# Fitting a minibinder to the strand and helices of Ycf3

One phenylalanine on the target offered a binder both a strand backbone to pair with and an aromatic ring to lean against. It belongs to photosystem I assembly protein Ycf3 from Peptostreptococcaceae, the target for this ranked series of variants of a 67-residue minibinder. Nothing here was measured: the structures were predicted, and the effect of each replacement was inferred from the computed interface.

Target sequence: MKYRIDKYLLKKTQDLSFITIKSDADINLKGYKIPEDGIDVPILNDELIKNIKNKSEPLTLAAIARGMIYIIGIDKDFKYNEEYKKFLYSFDEKIEDYIGYMGIKKSQDKELTEGLIYFKSLITLNPRNVNALYNYAVICQDIAKRYEKTKQTEIIEDYLLEALEKLELIIDIDEEFALAYYQLGYHYHNQKQYLKAKLTWEEGIKRGLDDDKCSEIKEQINKIQYKVDYEEGYNLVLQGQPEKGLEKLLPLVQDYSDWWNLLFFIGLAYRQLGNINEAMEYFEKILILNPNQGDTVAEIALCNGILGNYEKSIENYKKAIDIIGEDPELLCNLGMTYLQTRDLEKASEYINKAYDINPNDEITVACLNELRKYN

Starting binder: MVLPAIYVKIRRGGETTYILIHPYRKHRPDDMSDEEIAEYMRGLARALRMLERAVEDDGDPNLELEV

Modelled complex:
């Protein structure tokens, strides 16, 4: 089991003291044998002090067990952890239920770090305990939330990534664990992966989330449905399916007419269909909102070239180069437009400039071959 | 190599019990770096102060500390 947050727990070793027990000590615990070299056992300092002050109560095996649980949760690679595991299961065959109870109690008392330590100990002892993984992930989220108003972005990211990874591990172990899908949906939503969030939440509903959570996430899905439709639509356009893309994108324009990324993919889809005038209408709407959107200017240049408006095409390619920089594809497109006007000097100038930037570019080489036909 | 520890002498019901206490250490003494030894010594000082305060607050004559 790998953890991102171990470094934040190391100071908790100060809560423990250790007692060396020699191999000849008589521990009345069935099935457990002290190693020949002896063993150090951890005791929580609060319990050690209480036992020292209370002359009538000796240090118990339960106190030792609690110390072992604590150090396993702090330092998963502690040198005695394999021996502590043997001790704990010999002490109580239901030790996992006990650790889970301790973790829940600390969480209810708002002692998040201690609750985290107990569930981290339980996951370290049994990496396939999905209830422990879930509670661990939720406590990680709660700790990250405590840091939200600080400038400690790295700590927040470590706890959120830890939660995400453990929730994903739950699904790999038990695909029927509905609460994991509920939490994962919010993680994907907050990463702006809206289709993934919707599908994840729908899987949670299918797997039996309670009615309150089902109602909550259905409302969240409804709120993000327009973002899901946009995401599906632009992916279809990028995959070369412009008709299906437009079916998803066009209905959004009525409510989101100033959303220039939406307008761009609609324009791109119309250009892929050969509907150049429609494409131009959408691209020109973008330039009203954002006159220096370079990719849009480049698309207008391409559309004018297809329509035979070579002067406007050249003007817009030059503007796009001024905004974006000397991109080899833009330079080649400008050069090929000059070739259409029979301006061989300008065509050569821009195509060779693209070659000087990237001599191995297939498009540039193809453009050079076309140019040579006019010698 | 032997690192110092804290002996606690406890008298219970007329019997004397000795507990040898030390702070967290990740490695065996022979495998510890100079920095680990320094952190151990700081931990030992911290544990001693904690135990001294616990003994002082109660004023219990049956508790003795020794390093």
């Amino acid at each position: 089991m790998k953890y991102r947050i171990d470094k934040y727990l190391l100071k908790k070793t100060q809560d423990l003291s250790f007692i060396t027990i020699k191999s000849d000590a008589d521990i009345n615990l069935k099935g457990y044998k002290i190693p020949e070299d002896g063993i150090d056992v951890p005791i929580l300092n609060d319990e050690l002090i209480k036992n020292i002050k209370n002359k009538s109560e000796p240090l118990t095996l339960a106190a030792i067990a609690r110390g072992m649980i604590y150090i396993i949760g702090i330092d998963k690679d502690f040198k005695y952890n394999e021996e502590y595991k043997k001790f704990l299961y010999s002490f109580d065959e239901k030790i996992e239920d006990y650790i889970g109870y301790m973790g829940i109690k600390k969480s209810q008392d708002k002692e998040l770090t201690e609750g985290l330590i107990y569930f981290k100990s339980l996951i370290t002892l049994n990496p396939r305990n999905v209830n422990a993984l879930y509670n661990y992930a939720v406590i990680c989220q709660d700790i990250a939330k405590r840091y939200e108003k600080t400038k400690q972005t790295e700590i927040i990211e470590d706890y959120l990534l830890e939660a995400l990874e453990k929730l994903e591990l739950i699904i790999d172990i038990d695909e029927e664990f509905a609460l994991a899908y509920y939490q994962l949906g919010y993680h994907y939503h907050n990463q702006k992966q809206y289709l993934k969030a919707k599908l994840t939440w729908e899987e949670g509903i299918k797997r039996g989330l309670d009615d309150d959570k089902c109602s909550e996430i259905k409302e969240q899905i409804n709120k993000i449905q327009y973002k899901v439709d946009y995401e599906e639509g632009y992916n279809l356009v990028l995959q070369g399916q412009p008709e299906k893309g437009l079916e998803k994108l066009l209905p959004l324009v009525q409510d989101y007419s100033d959303w220039w990324n939406l307008l761009f993919f609609i324009g791109l889809a119309y250009r892929q269909l050969g509907n150049i005038n429609e494409a131009m209408e959408y691209f020109e709407k973008i330039l009203i909102l954002n006159p220096n959107q370079g990719d849009t200017v480049a698309e207008i240049a391409l559309c004018n070239g297809i329509l035979g408006n070579y002067e406007k095409s050249i003007e817009n390619y030059k503007k796009a180069i001024d905004i974006i920089g000397e991109d080899p594809e833009l330079l080649c497109n400008l050069g090929m437009t000059y070739l259409q006007t029979r301006d061989l000097e300008k065509a050569s100038e821009y195509i060779n400039k693209a070659y000087d930037i990237n001599p191995n570019d297939e498009i540039t080489v193809a453009c050079l071959n076309e140019l040579r036909k006019y010698n | 190599m032997v690192l110092p520890a804290i002996y606690v002498k406890i008298r219970r019901g007329g019997e004397t019990t000795y507990i040898l206490i030390h702070p967290y250490r990740k490695h065996r003494p022979d495998d510890m770096s100079d920095e680990e030894i320094a952190e151990y010594m700081r931990g030992l000082a911290r544990a001693l102060r904690m135990l001294e305060r616990a003994v002082e607050d109660d004023g219990d004559p049956n508790l003795e500390l020794e390093v």

In the starting model, the binder's second strand ran alongside target Phe18, Ile19 and Thr20. The following loop set binder Tyr24 against the Phe18 ring, while the binder's helix lay across target Asn45, Ile49 and Lys53. Each mutant was made from the best design so far, called the working design, and compared with it.

## 1. R12K

When R12K was introduced, predicted binding was essentially unchanged. Binder Arg12, on the first strand, had rested against target Lys55 and hydrogen-bonded to its backbone. The shorter lysine only grazed target Lys55 and Ser56, suggesting that the bond contributed little. Arg12 stayed.

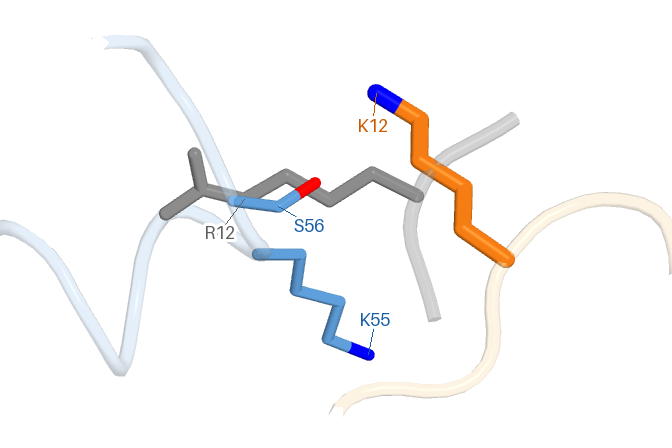
R12K beside target Lys55 and Ser56, with the old binder laid onto the new pose, the old side chain gray, the new one orange and target residues blue. Only one of the repeated predictions is pictured each time, with dashes for its possible hydrogen bonds; some don't hold up in repeat predictions, and the text doesn't count them.

## 2. L20R

The binder with L20R was predicted to outbind the working design. On the second strand, Leu20 had only brushed the target. Arginine lay against target Thr20 and hydrogen-bonded to it, including backbone to backbone. Closer strand pairing may have helped, and L20R was carried forward.

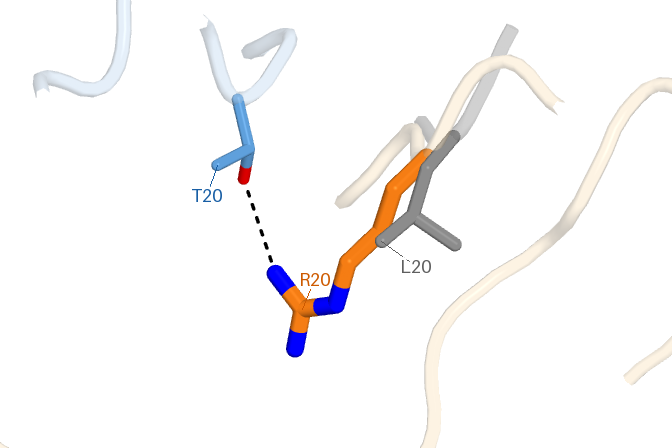
L20R beside target Thr20.

## 3. P23W

Were the binder to take on P23W, the prediction was a large loss of binding. Pro23, in the loop after the second strand, had made only light contact with target Phe18. The mutant could not be placed reliably, so its contacts offered no explanation. Proline's rigid backbone may have shaped the loop, and it was kept.

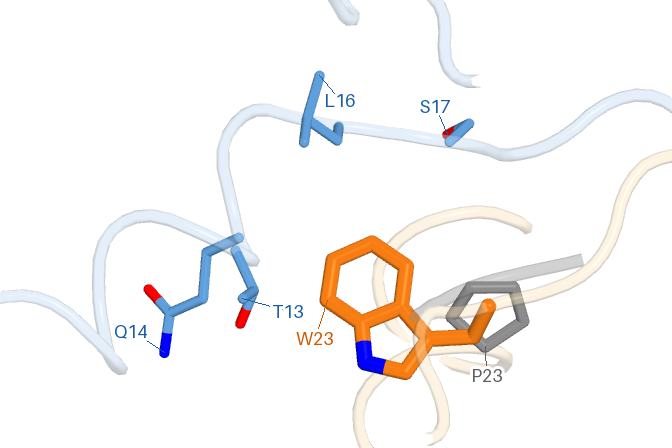
P23W with target Thr13, Gln14, Leu16 and Ser17.

## 4. R20A

When R20A was introduced, modelled binding stayed about level. Alanine gave up the hydrogen bonds to target Thr20 and merely skimmed the target strand. The earlier gain may therefore have owed more to removing leucine than to anything arginine supplied. The working design retained Arg20.

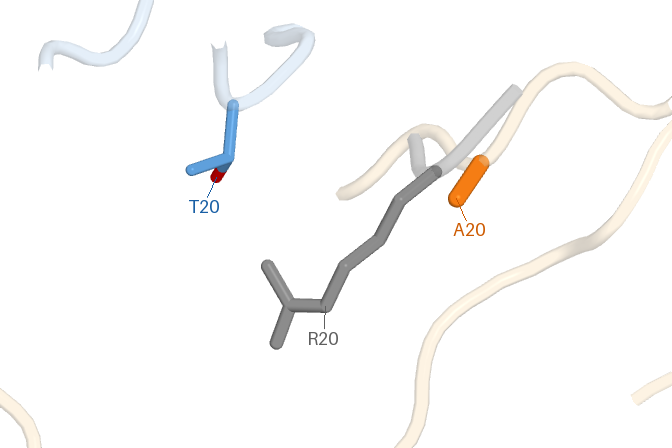
R20A beside target Thr20.

## 5. H22F

The binder with H22F matched the working design in predicted binding. On the second strand, His22 had paired with the backbone of target Phe18 and hydrogen-bonded to target Asp40. Phenylalanine kept the pairing and the packing against both, and also reached target Ile19. That may have offset losing the Asp40 bond and a bond from binder Arg20 to target Thr20. His22 stayed.

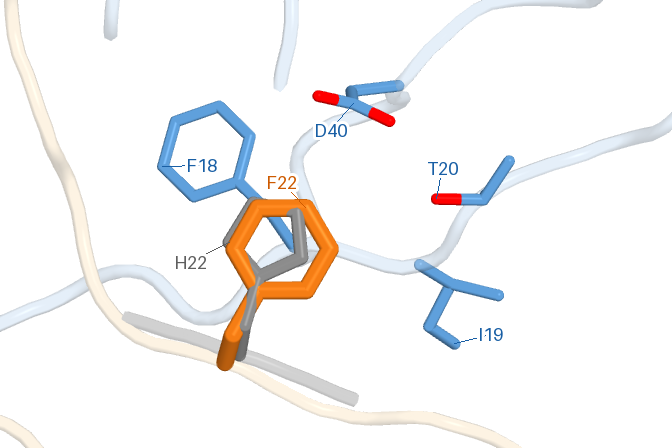
H22F among target Phe18, Ile19, Thr20 and Asp40.

## 6. H22M

Were the binder to adopt H22M, no real change in binding was expected. Methionine also preserved the backbone pairing and packing without bonding to target Asp40, while binder Arg12 gained a hydrogen bond to the backbone of target Asn54. Histidine was retained, though its polar contact appeared dispensable.

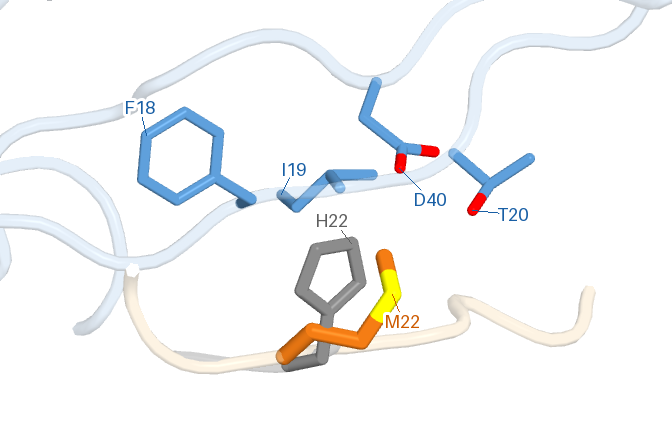
H22M among target Phe18, Ile19, Thr20 and Asp40.

## 7. R25Y

When R25Y was introduced, predicted binding improved. In the binder's loop, Arg25 had formed a salt bridge with target Asp40 but also sat near the positive charge of target Lys79. Tyrosine made only glancing contact with target Asp40 and Phe78. Relief from repulsion plausibly outweighed the lost bridge, and R25Y joined the working design.

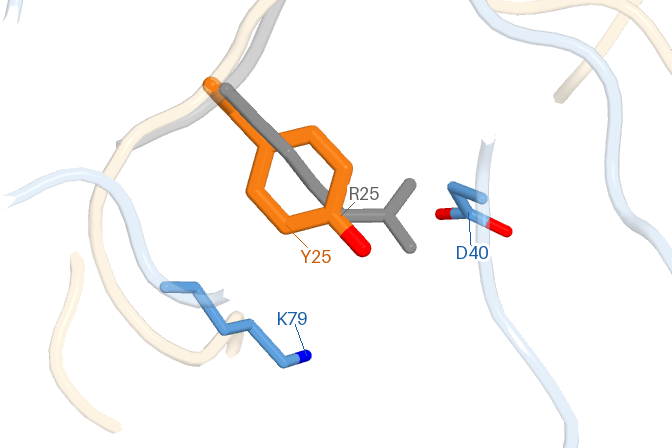
R25Y with target Asp40 and Lys79.

## 8. M50Q

The binder with M50Q was predicted to underperform the working design. Met50, on the binder's helix, had nestled against target Asn45 and Ile49, whereas glutamine hardly engaged either. Although similar in length, a polar amide was probably a poorer partner for isoleucine than methionine's greasy tip. Met50 stayed.

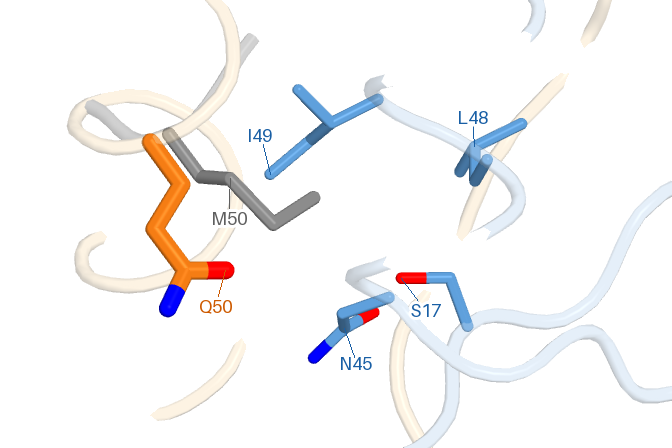
M50Q with target Ser17, Asn45, Leu48 and Ile49.

## 9. V55Q

Were the binder to carry V55Q, the computed result was a steep loss of binding. Val55, also on the helix, had only grazed target Ile52, and the mutant had no dependable bound arrangement. So slight a contact did not explain the loss. Valine, which was kept, may have helped seat the helix against the binder's own strands.

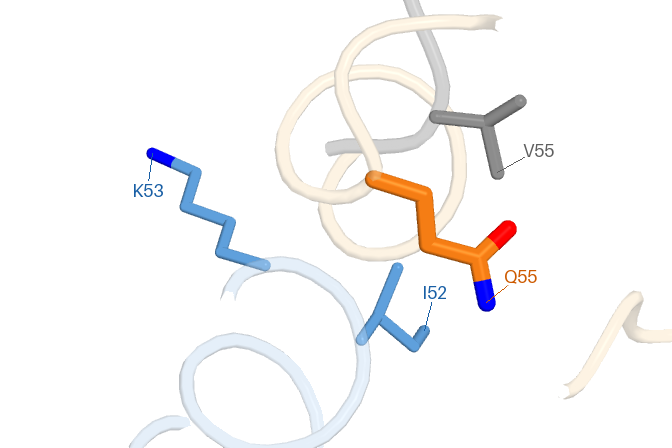
V55Q laid onto the earlier design's pose, with target Ile52 and Lys53.

## 10. V8L

When V8L was introduced, modelled binding improved. Val8, on the first strand, had made no consistent target contact. The longer leucine just reached target Ile52, and binder Ala54 settled against that residue too. Meanwhile, binder Ile21 loosened from target Leu48, and binder Asp60 lost its packing and salt bridge with target Lys55. Better cover for the hydrophobic Ile52 apparently mattered more, and V8L was carried forward.

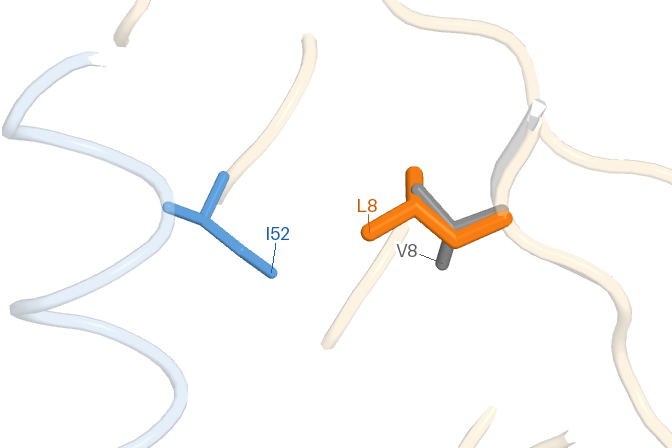
V8L beside target Ile52.

## 11. P23E

The binder with P23E fell far below the working design in predicted binding. Proline's light touch on target Phe18 gave way to a complex too uncertain to interpret. Both a bulky aromatic and an acid had now fared badly here, pointing to the loss of proline's backbone constraint as a shared cause. Pro23 remained.

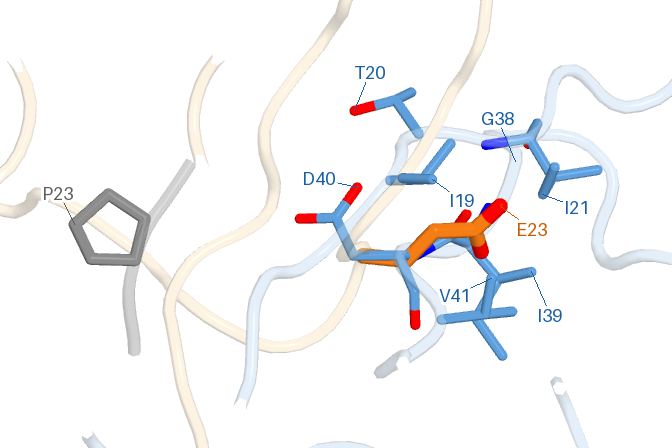
P23E laid onto the earlier design's pose, with target Ile19, Thr20, Asp40 and their neighbours.

## 12. D58A

Were the binder to take on D58A, the expected result was stronger binding. Asp58, on the helix, had leaned on target Lys53, while alanine lightly met target Ile52 and Lys53. These contacts did not explain the gain, though alanine favors helices and avoids placing a charge near a hydrophobic surface. D58A entered the working design.

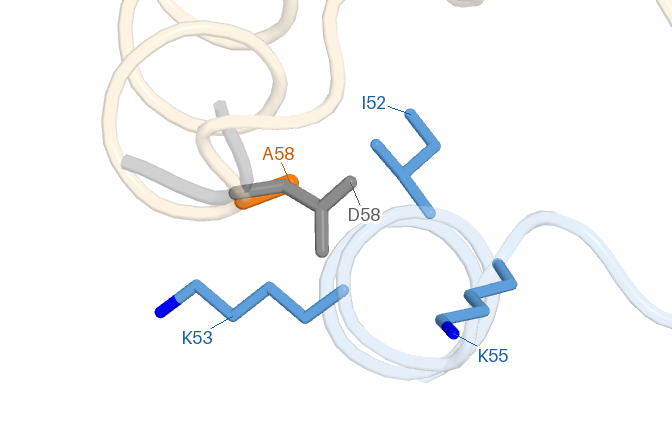
D58A with target Ile52, Lys53 and Lys55.

## 13. I21G

When I21G was introduced, predicted binding weakened. Ile21, on the second strand, had sat loosely among target Ser17, Phe18, Ile19 and Leu48. Glycine kept only faint contact with Phe18 and Ile19, and binder Leu8 lost packing against target Ile52. Removing the side chain probably left a gap and a more flexible strand, so Ile21 stayed.

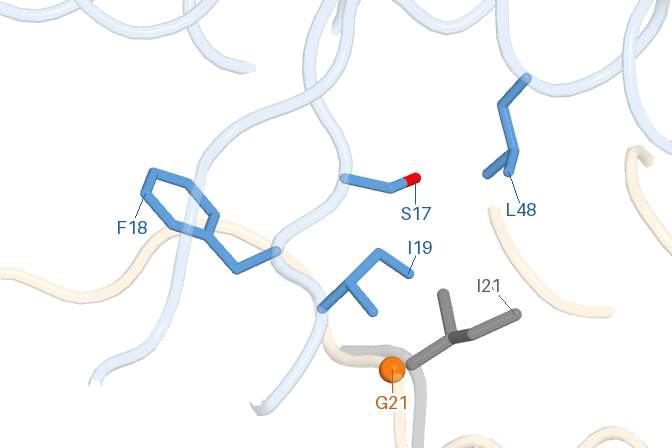
I21G among target Ser17, Phe18, Ile19 and Leu48.

## 14. Y25F

The binder with Y25F was computed to bind about as well as the working design. Tyr25 by now skimmed target Phe78 and Lys79, and phenylalanine lay more closely against Lys79. The hydroxyl seemed unnecessary, consistent with the idea that removing arginine's charge had been what helped. Tyr25 was retained.

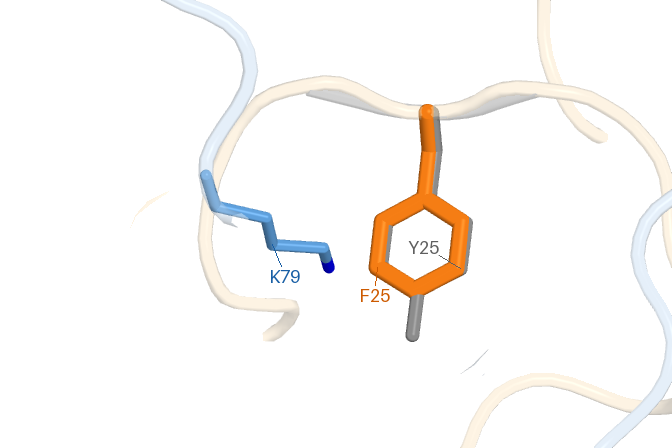
Y25F beside target Lys79.

## 15. I21R

Were the binder to adopt I21R, the prediction was a severe loss of binding. No trustworthy placement emerged for the mutant. Isoleucine had faced a largely nonpolar patch including target Ile19 and Leu48, where a long, charged side chain would likely be costly to bury. Ile21 again stayed.

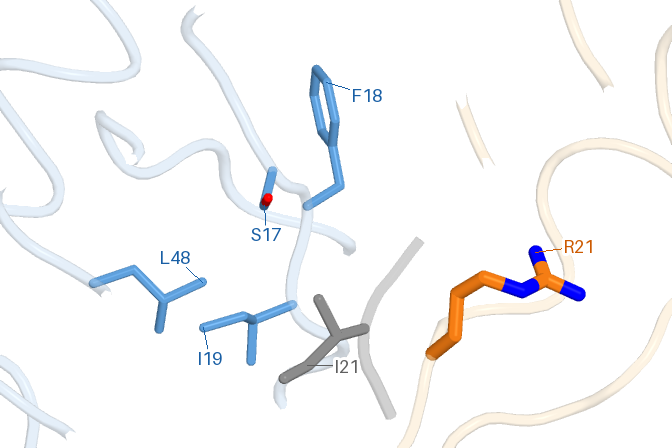
I21R laid onto the earlier design's pose, with target Ser17, Phe18, Ile19 and Leu48.

## 16. R46N

When R46N was introduced, predicted binding hardly moved. Arg46, on the binder's helix, had rested against target Gln14, while the shorter asparagine found no lasting partner. That contact appeared to be peripheral, and the working design kept Arg46.

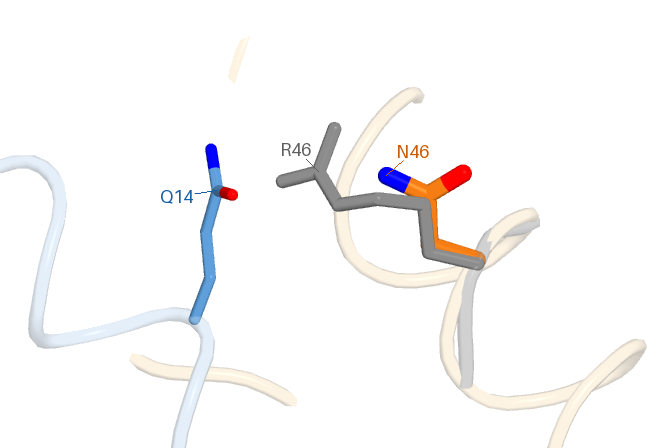
R46N beside target Gln14.

## What Ycf3 wants from a binder

The best design combined V8L/L20R/R25Y/D58A. It was predicted to bind far better than the start, with a confidently modelled interface.

Final binder: MVLPAIYLKIRRGGETTYIRIHPYYKHRPDDMSDEEIAEYMRGLARALRMLERAVEDAGDPNLELEV

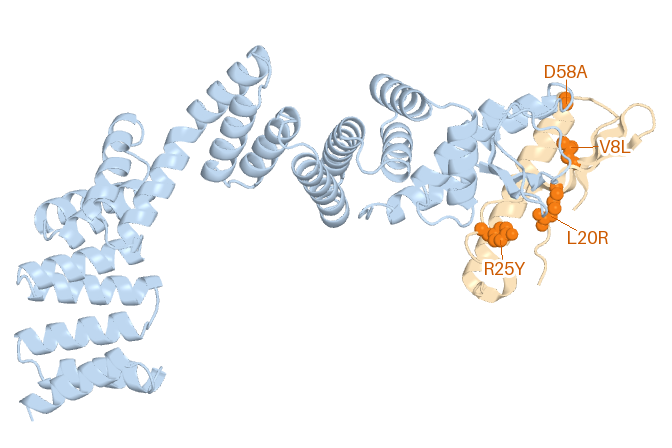
The whole final complex, with the target pale blue, the binder pale orange and side chains that differ from the start as orange spheres.

The predictions favored a binder that paired with the target's strand and covered the hydrophobic surface beside it. Binder Arg20 and His22 bonded backbone to backbone with target Thr20 and Phe18. Their side chains were negotiable: alanine served at 20, and phenylalanine or methionine at 22. Between them, position 21 favored hydrophobic isoleucine.

In the binder's loop, the preference was for proline at 23 and an uncharged aromatic at 25. Binder Tyr24 nestled among target Leu10, Thr13, Phe18, Ile71 and Phe78 and hydrogen-bonded to target Asp75, which also formed a salt bridge with binder Lys26. Neither Tyr24 nor Lys26 was varied, so their importance rested on the modelled structure alone.

Target Leu48, Ile49 and Ile52 were met by nonpolar binder residues: Leu8, Met50, Leu51 and Ala54. Nearby, the predictions favored binder Val55 and Ala58, while binder Asp57 formed a salt bridge with target Lys53.

The predictions argued against replacing the binder's Pro23, putting glycine or arginine at 21, or using glutamine at 50 or 55. They also disfavored leucine at 20 and arginine at 25, where even a salt bridge did not seem to pay for a neighbouring like charge.